# Mutating a minibinder against a VOC domain-containing protein

An arginine stands out from the helices of this binding site, a long, positively charged side chain among alanines, an isoleucine and several acidic residues. The target is a VOC domain-containing protein from Pseudomonadota, and the binder is a 94-residue minibinder that faces it mainly with beta strands.

Target sequence: MISHTFLGTNAPDRAAAFYAPIMDALGWRRRHSETSTHLVIWNPAATTRPLFVLGWPFDGEAADPGNGGMVALLASDRATVDRVHEIAIAGGARCEGKPGLRPRYHANYYGAYFRDLDGNKLCIVCHQPAEHA

Starting binder: GVTITVPLEKLREEAVKLDLPGVRLTDADGRELKPVLAIALYREKEDLPADRRLLEVYAAYLDPKDGRYQGVKAEVVVPADAKTVTAEARSLFS

The arginine is target Arg83. Every structure here is predicted, and every binding outcome is inferred from those predictions, with nothing measured. Each step makes one mutation in the best design so far and is judged against that design.

## Step 1: R43V

Q: Binder Arg43, on strand 3, lies against target Arg83 despite their like charges. What happens with a short, neutral valine?

A: Predicted affinity decreases sharply, and Arg43 stays. The model cannot place the mutant reliably. The long side chain may provide packing that outweighs the repulsion and that valine cannot reach far enough to supply.

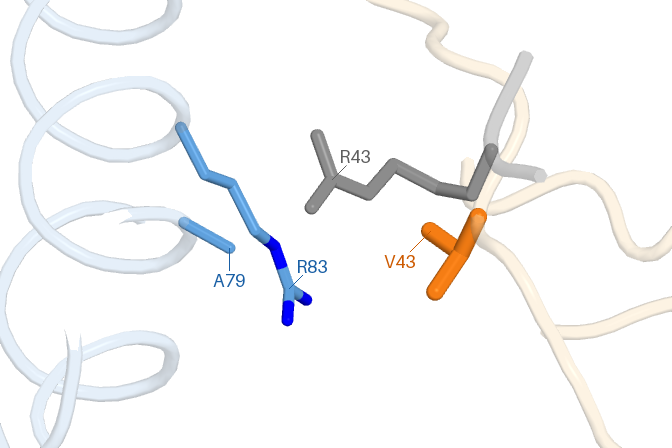
R43V, with the old side chain in gray, the new one in orange, and target Ala79 and Arg83 in blue. These views use one predicted model apiece and draw its polar contacts as dashes; a bond that most other predictions lack is treated as absent in the text.

## Step 2: L41Q

Q: Binder Leu41, also on strand 3, rests on target Ile87. How does glutamine fare there?

A: The calculation strongly disfavors it, so leucine is kept. No dependable binding mode emerges, probably because a polar amide is a poor partner for the hydrocarbon side chain of Ile87.

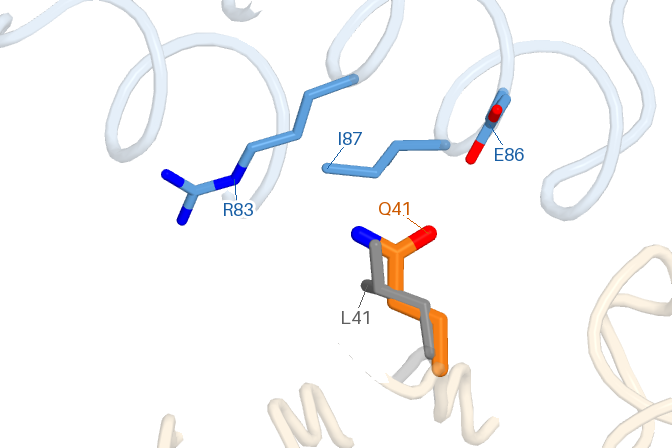
L41Q laid onto the earlier design's pose, with target Arg83, Glu86 and Ile87.

## Step 3: Y69D

Q: Binder Tyr69, on strand 5, touches target Asp13 and Ala17. What follows from exchanging its ring for aspartate?

A: The modelled interface improves, and Y69D is carried forward. Asp69 forms a salt bridge with target Arg30, makes a backbone hydrogen bond with target His32 and touches target Ala16. Elsewhere, binder Ala15 gains contact with target Ile87, and binder Leu62 with target Asp13. The new interactions plausibly repay the cost of a negative charge near Asp13.

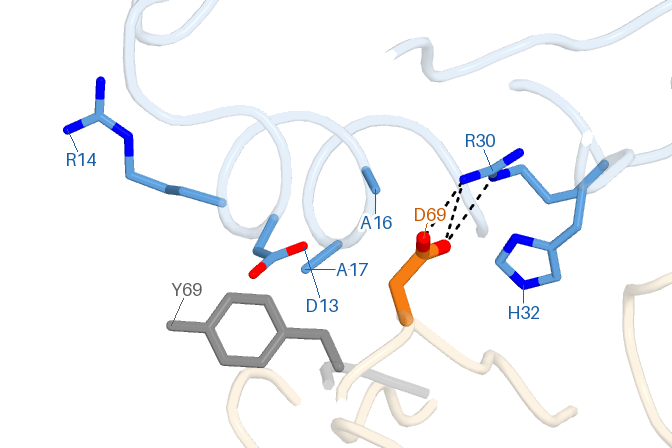
Y69D among target Asp13, Arg14, Ala16, Ala17, Arg30 and His32.

## Step 4: L41E

Q: In the best design so far, binder Leu41 leans on target Arg83. What does a negatively charged glutamate do here?

A: This mutant is far less likely to bind, by the model, and is dropped. Its position on the target is uncertain. Together with L41Q, this suggests that the spot needs nonpolar packing, even with a positive charge nearby.

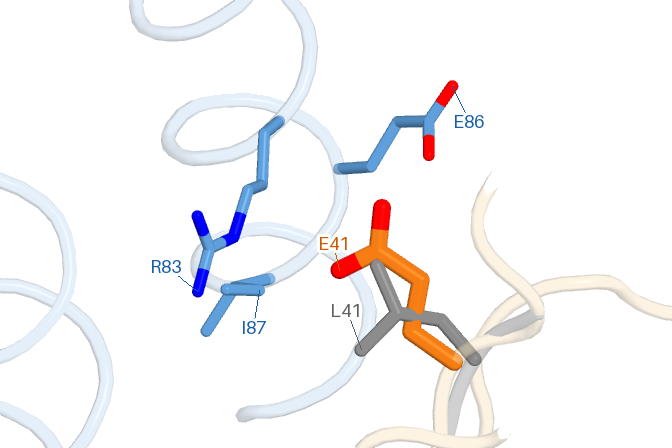
L41E overlaid on the earlier design's pose, beside target Arg83, Glu86 and Ile87.

## Step 5: A15M

Q: Binder Ala15 sits in a loop against target Glu86 and Ile87. What is the effect of the larger methionine?

A: Predicted affinity is about the same, and alanine remains. Met15 touches the same residues, but the binder shifts. Binder Lys17, Val36 and Leu37 gain contacts with target Ala90, Arg14 and Phe18, respectively, while binder Ile39 and Ala60 lose packing and Glu56 loses its salt bridge. The gains and losses appear to cancel.

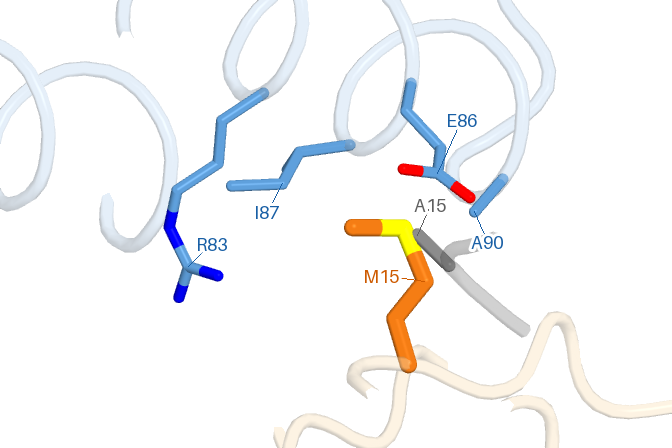
A15M with target Arg83, Glu86, Ile87 and Ala90.

## Step 6: I39Y

Q: Binder Ile39, on strand 3, meets target Ala90. How does the interface respond to tyrosine?

A: The modelled interface deteriorates badly, so Ile39 is retained. The prediction settles on no trustworthy complex. A bulky ring with a polar tip may fit poorly where the strand lies against the target helix.

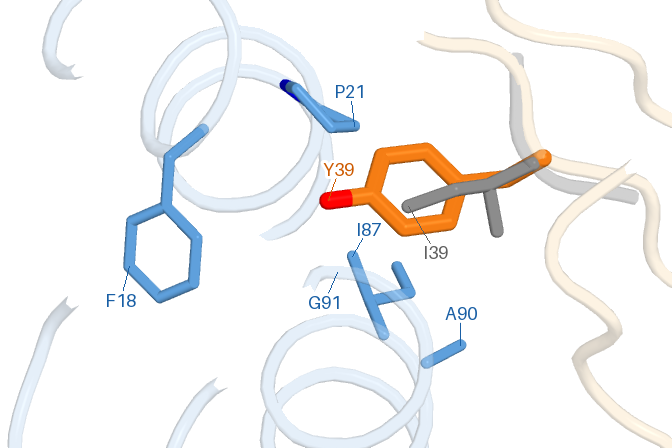
I39Y near target Phe18, Pro21, Ile87, Ala90 and Gly91.

## Step 7: D69N

Q: Binder Asp69 pairs with target Arg30, contacts Ala16 and His32, and lies near the like-charged Asp13. What if asparagine keeps the shape and removes the charge?

A: A large decrease in predicted affinity follows, and Asp69 stays. The mutant has no reliable placement. Because the side chains are so similar in size, the likely lesson is that attraction to target Arg30 matters more than repulsion from Asp13.

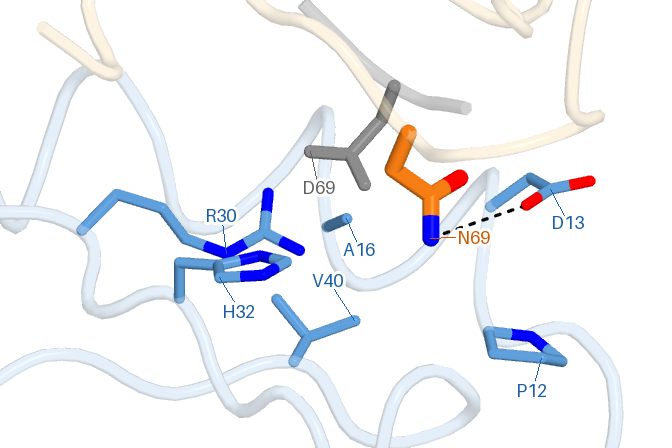
D69N with target Pro12, Asp13, Ala16, Arg30, His32 and Val40.

## Step 8: E56K

Q: Binder Glu56, on strand 4, makes a salt bridge with target Arg83. What comes of reversing its charge with lysine?

A: The calculation has no clear preference, so glutamate is kept. The binder shifts, with Lys56 pairing with target Asp24 and binder Glu14 taking over the bridge to Arg83. Binder Lys17 and Leu37 gain packing, while Ile39, Ala60 and Leu62 lose some. The site offers both charges, which seems to allow an exchange of partners.

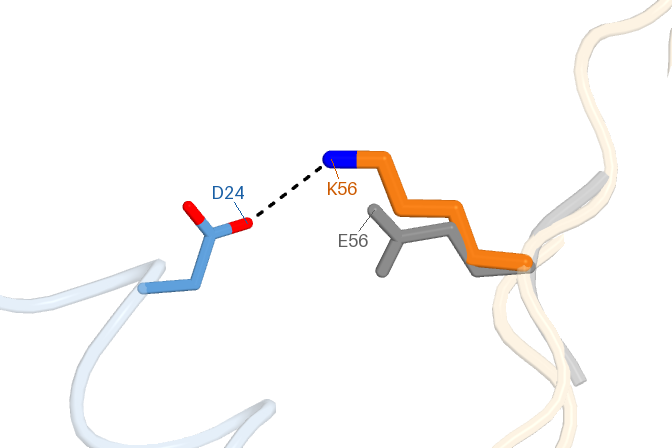
E56K and target Asp24, with the old binder laid onto the new pose.

## Step 9: V36N

Q: Binder Val36, on strand 3, only grazes target Ala17. What does asparagine change?

A: The modelled interface holds about steady, and the mutation is not adopted. Asn36 has just as little contact with Ala17, so the position probably contributes little with either residue.

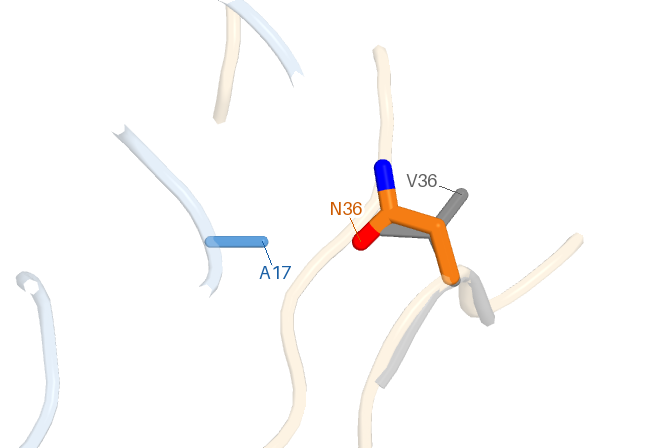
V36N beside target Ala17.

## Step 10: A15S

Q: Binder Ala15 still contacts target Glu86 and Ile87. What happens when serine adds a hydroxyl group?

A: By the model, binding becomes much less likely, and alanine stays. No well-defined complex is predicted. Since the larger methionine is tolerated, polarity is a likelier cause than size: a hydroxyl next to Ile87 may give up water without finding a new partner.

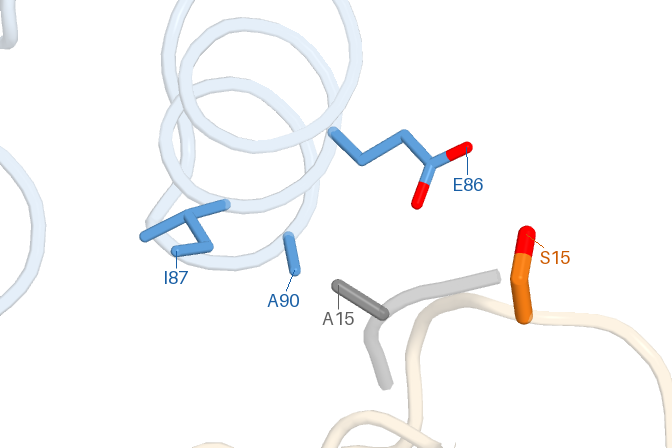
A15S placed on the earlier design's pose, with target Glu86, Ile87 and Ala90.

## Step 11: G71T

Q: Binder Gly71, on strand 5, has no consistent contact with the target. How does threonine compare?

A: Predicted affinity increases greatly, and G71T joins Y69D in the best design so far. Thr71 rests on target Ala20. Binder Arg68 now reaches target His38, and binder Asp69 gains packing and a backbone hydrogen bond with target Asp13. Threonine probably fills space left by glycine, and as a beta-branched residue it may also steady the strand.

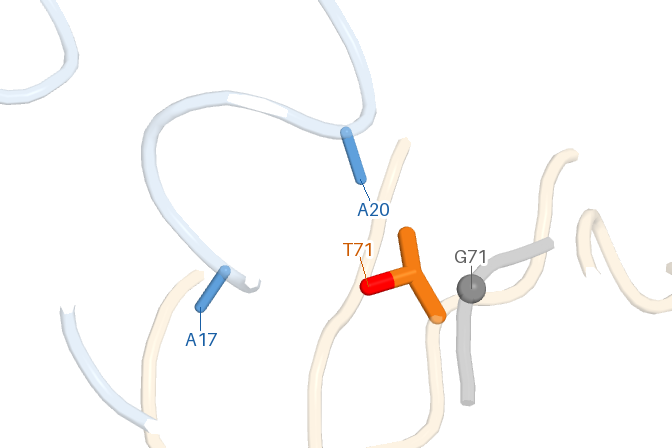
G71T with target Ala17 and Ala20.

## Step 12: S94N

Q: Binder Ser94, in the C-terminal loop, makes no lasting contact with the target. What results from asparagine?

A: The design is about as likely to bind as before, by the model, and serine remains. Asn94 forms a backbone-to-backbone hydrogen bond with target Arg30. Losses may offset this: binder Arg68 leaves target His38, binder Leu92 leaves target Ala20, and binder Asp69 loses its hydrogen bond with target Asp13.

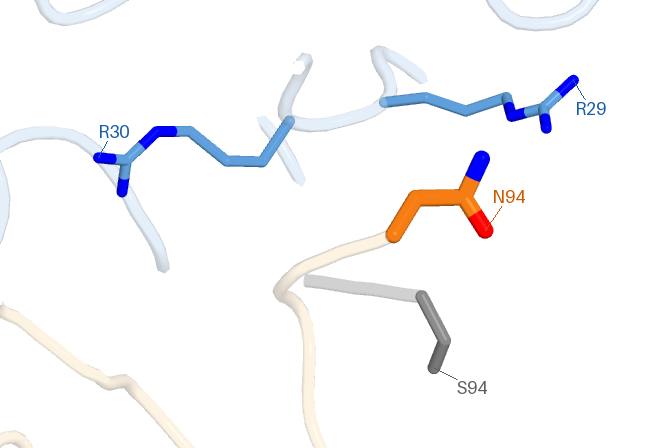
S94N near target Arg29 and Arg30.

## Step 13: E56D

Q: Binder Glu56 bridges to target Arg83. What happens with aspartate, which has the same charge and is one carbon shorter?

A: The mutation is heavily disfavored by the calculation and is discarded. Asp56 scarcely reaches Arg83, and the binder shifts. Binder Ala15 and Asp69 lose their backbone hydrogen bonds with target Glu86 and Asp13, and binder Arg68 parts from target His38. Reach seems important, since glutamate and lysine each find a salt bridge and aspartate does not.

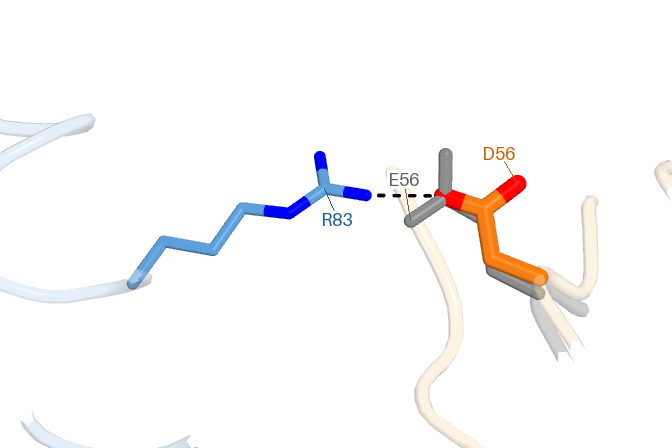
E56D beside target Arg83.

## Step 14: Y58R

Q: Binder Tyr58, on strand 4, lies against target Pro21 and Asp24 and hydrogen-bonds to the latter. How does arginine do in its place?

A: Predicted affinity decreases steeply, so tyrosine is kept. The model gives no convincing arrangement of the two proteins. Arginine could in principle pair with Asp24, but its flexible chain probably cannot replace a flat ring against proline.

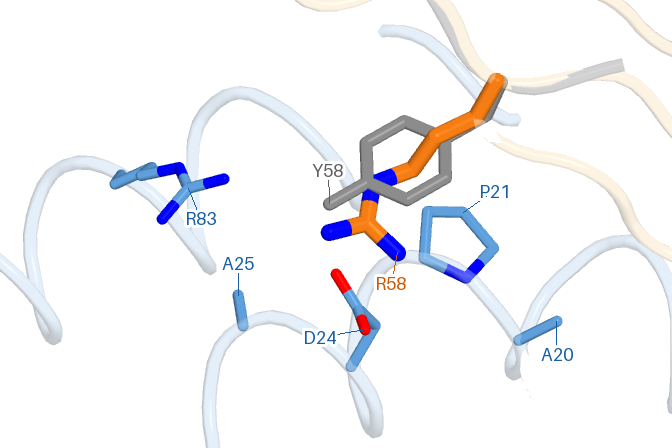
Y58R laid onto the earlier design's pose, with target Ala20, Pro21, Asp24, Ala25 and Arg83.

## Step 15: R43M

Q: Binder Arg43 still lies alongside the like-charged target Arg83. What does a long, neutral methionine do?

A: Predicted affinity is essentially unchanged, and Arg43 stays. Met43 keeps the packing against Arg83 without the repulsion. Set beside R43V, tried on an earlier design, this suggests that length matters more here than charge.

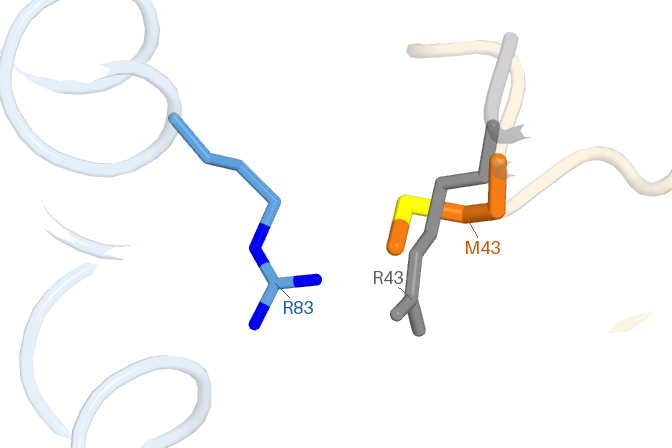
R43M next to target Arg83.

## Step 16: D69Y

Q: Binder Asp69 bridges to target Arg30, touches Asp13 and Ala16, and makes a backbone hydrogen bond with Asp13. What happens if the original tyrosine returns, now with Thr71 present?

A: The modelled interface deteriorates severely, and aspartate is retained. The mutant cannot be positioned with any certainty. As with asparagine, losing the charge that pairs with Arg30 is a likely cause. Tyrosine does sit at the starting interface, so its cost may also depend on its neighbours.

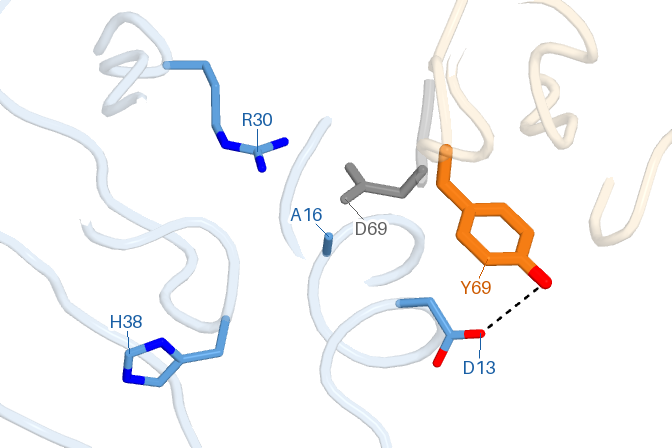
D69Y with target Asp13, Ala16, Arg30 and His38.

## The resulting design

The best design overall carries Y69D and G71T. By the model, it is far more likely to bind than the starting design, and its interface is predicted with confidence.

Final binder: GVTITVPLEKLREEAVKLDLPGVRLTDADGRELKPVLAIALYREKEDLPADRRLLEVYAAYLDPKDGRDQTVKAEVVVPADAKTVTAEARSLFS

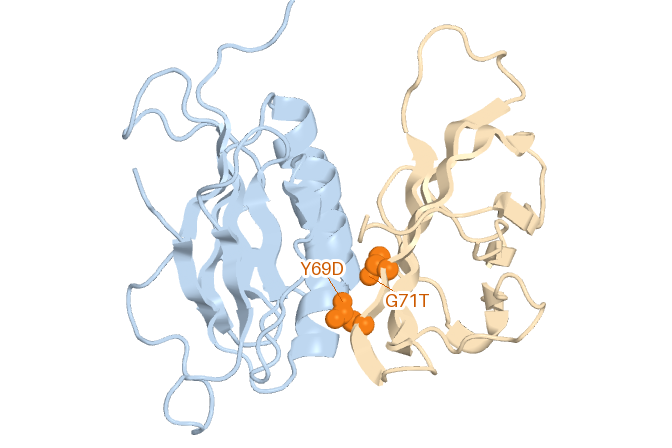
The whole final complex, with the target in pale blue, the binder in pale orange and the side chains changed by Y69D and G71T as orange spheres.

## What this target wants from a binder

The predictions favor nonpolar side chains against the helix bearing target Ile87 and Ala90: leucine at binder position 41, isoleucine at 39, and alanine or methionine at 15. Beside target Arg83 they favor reach, with arginine or methionine at binder position 43 and glutamate at 56, where lysine does about as well by switching to target Asp24.

Along the other helix, the calculation favors tyrosine at binder position 58 against target Pro21 and Asp24, and threonine at 71 against target Ala20. Nearby, it favors aspartate at binder position 69 to pair with target Arg30. Binder positions 36 and 94 accept asparagine with little predicted effect.

By these predictions, the changes to avoid in the binder are polar residues at 15 or 41, a bulky ring at 39, shorter side chains at 43 or 56, arginine in place of the ring at 58, and loss of the negative charge at 69.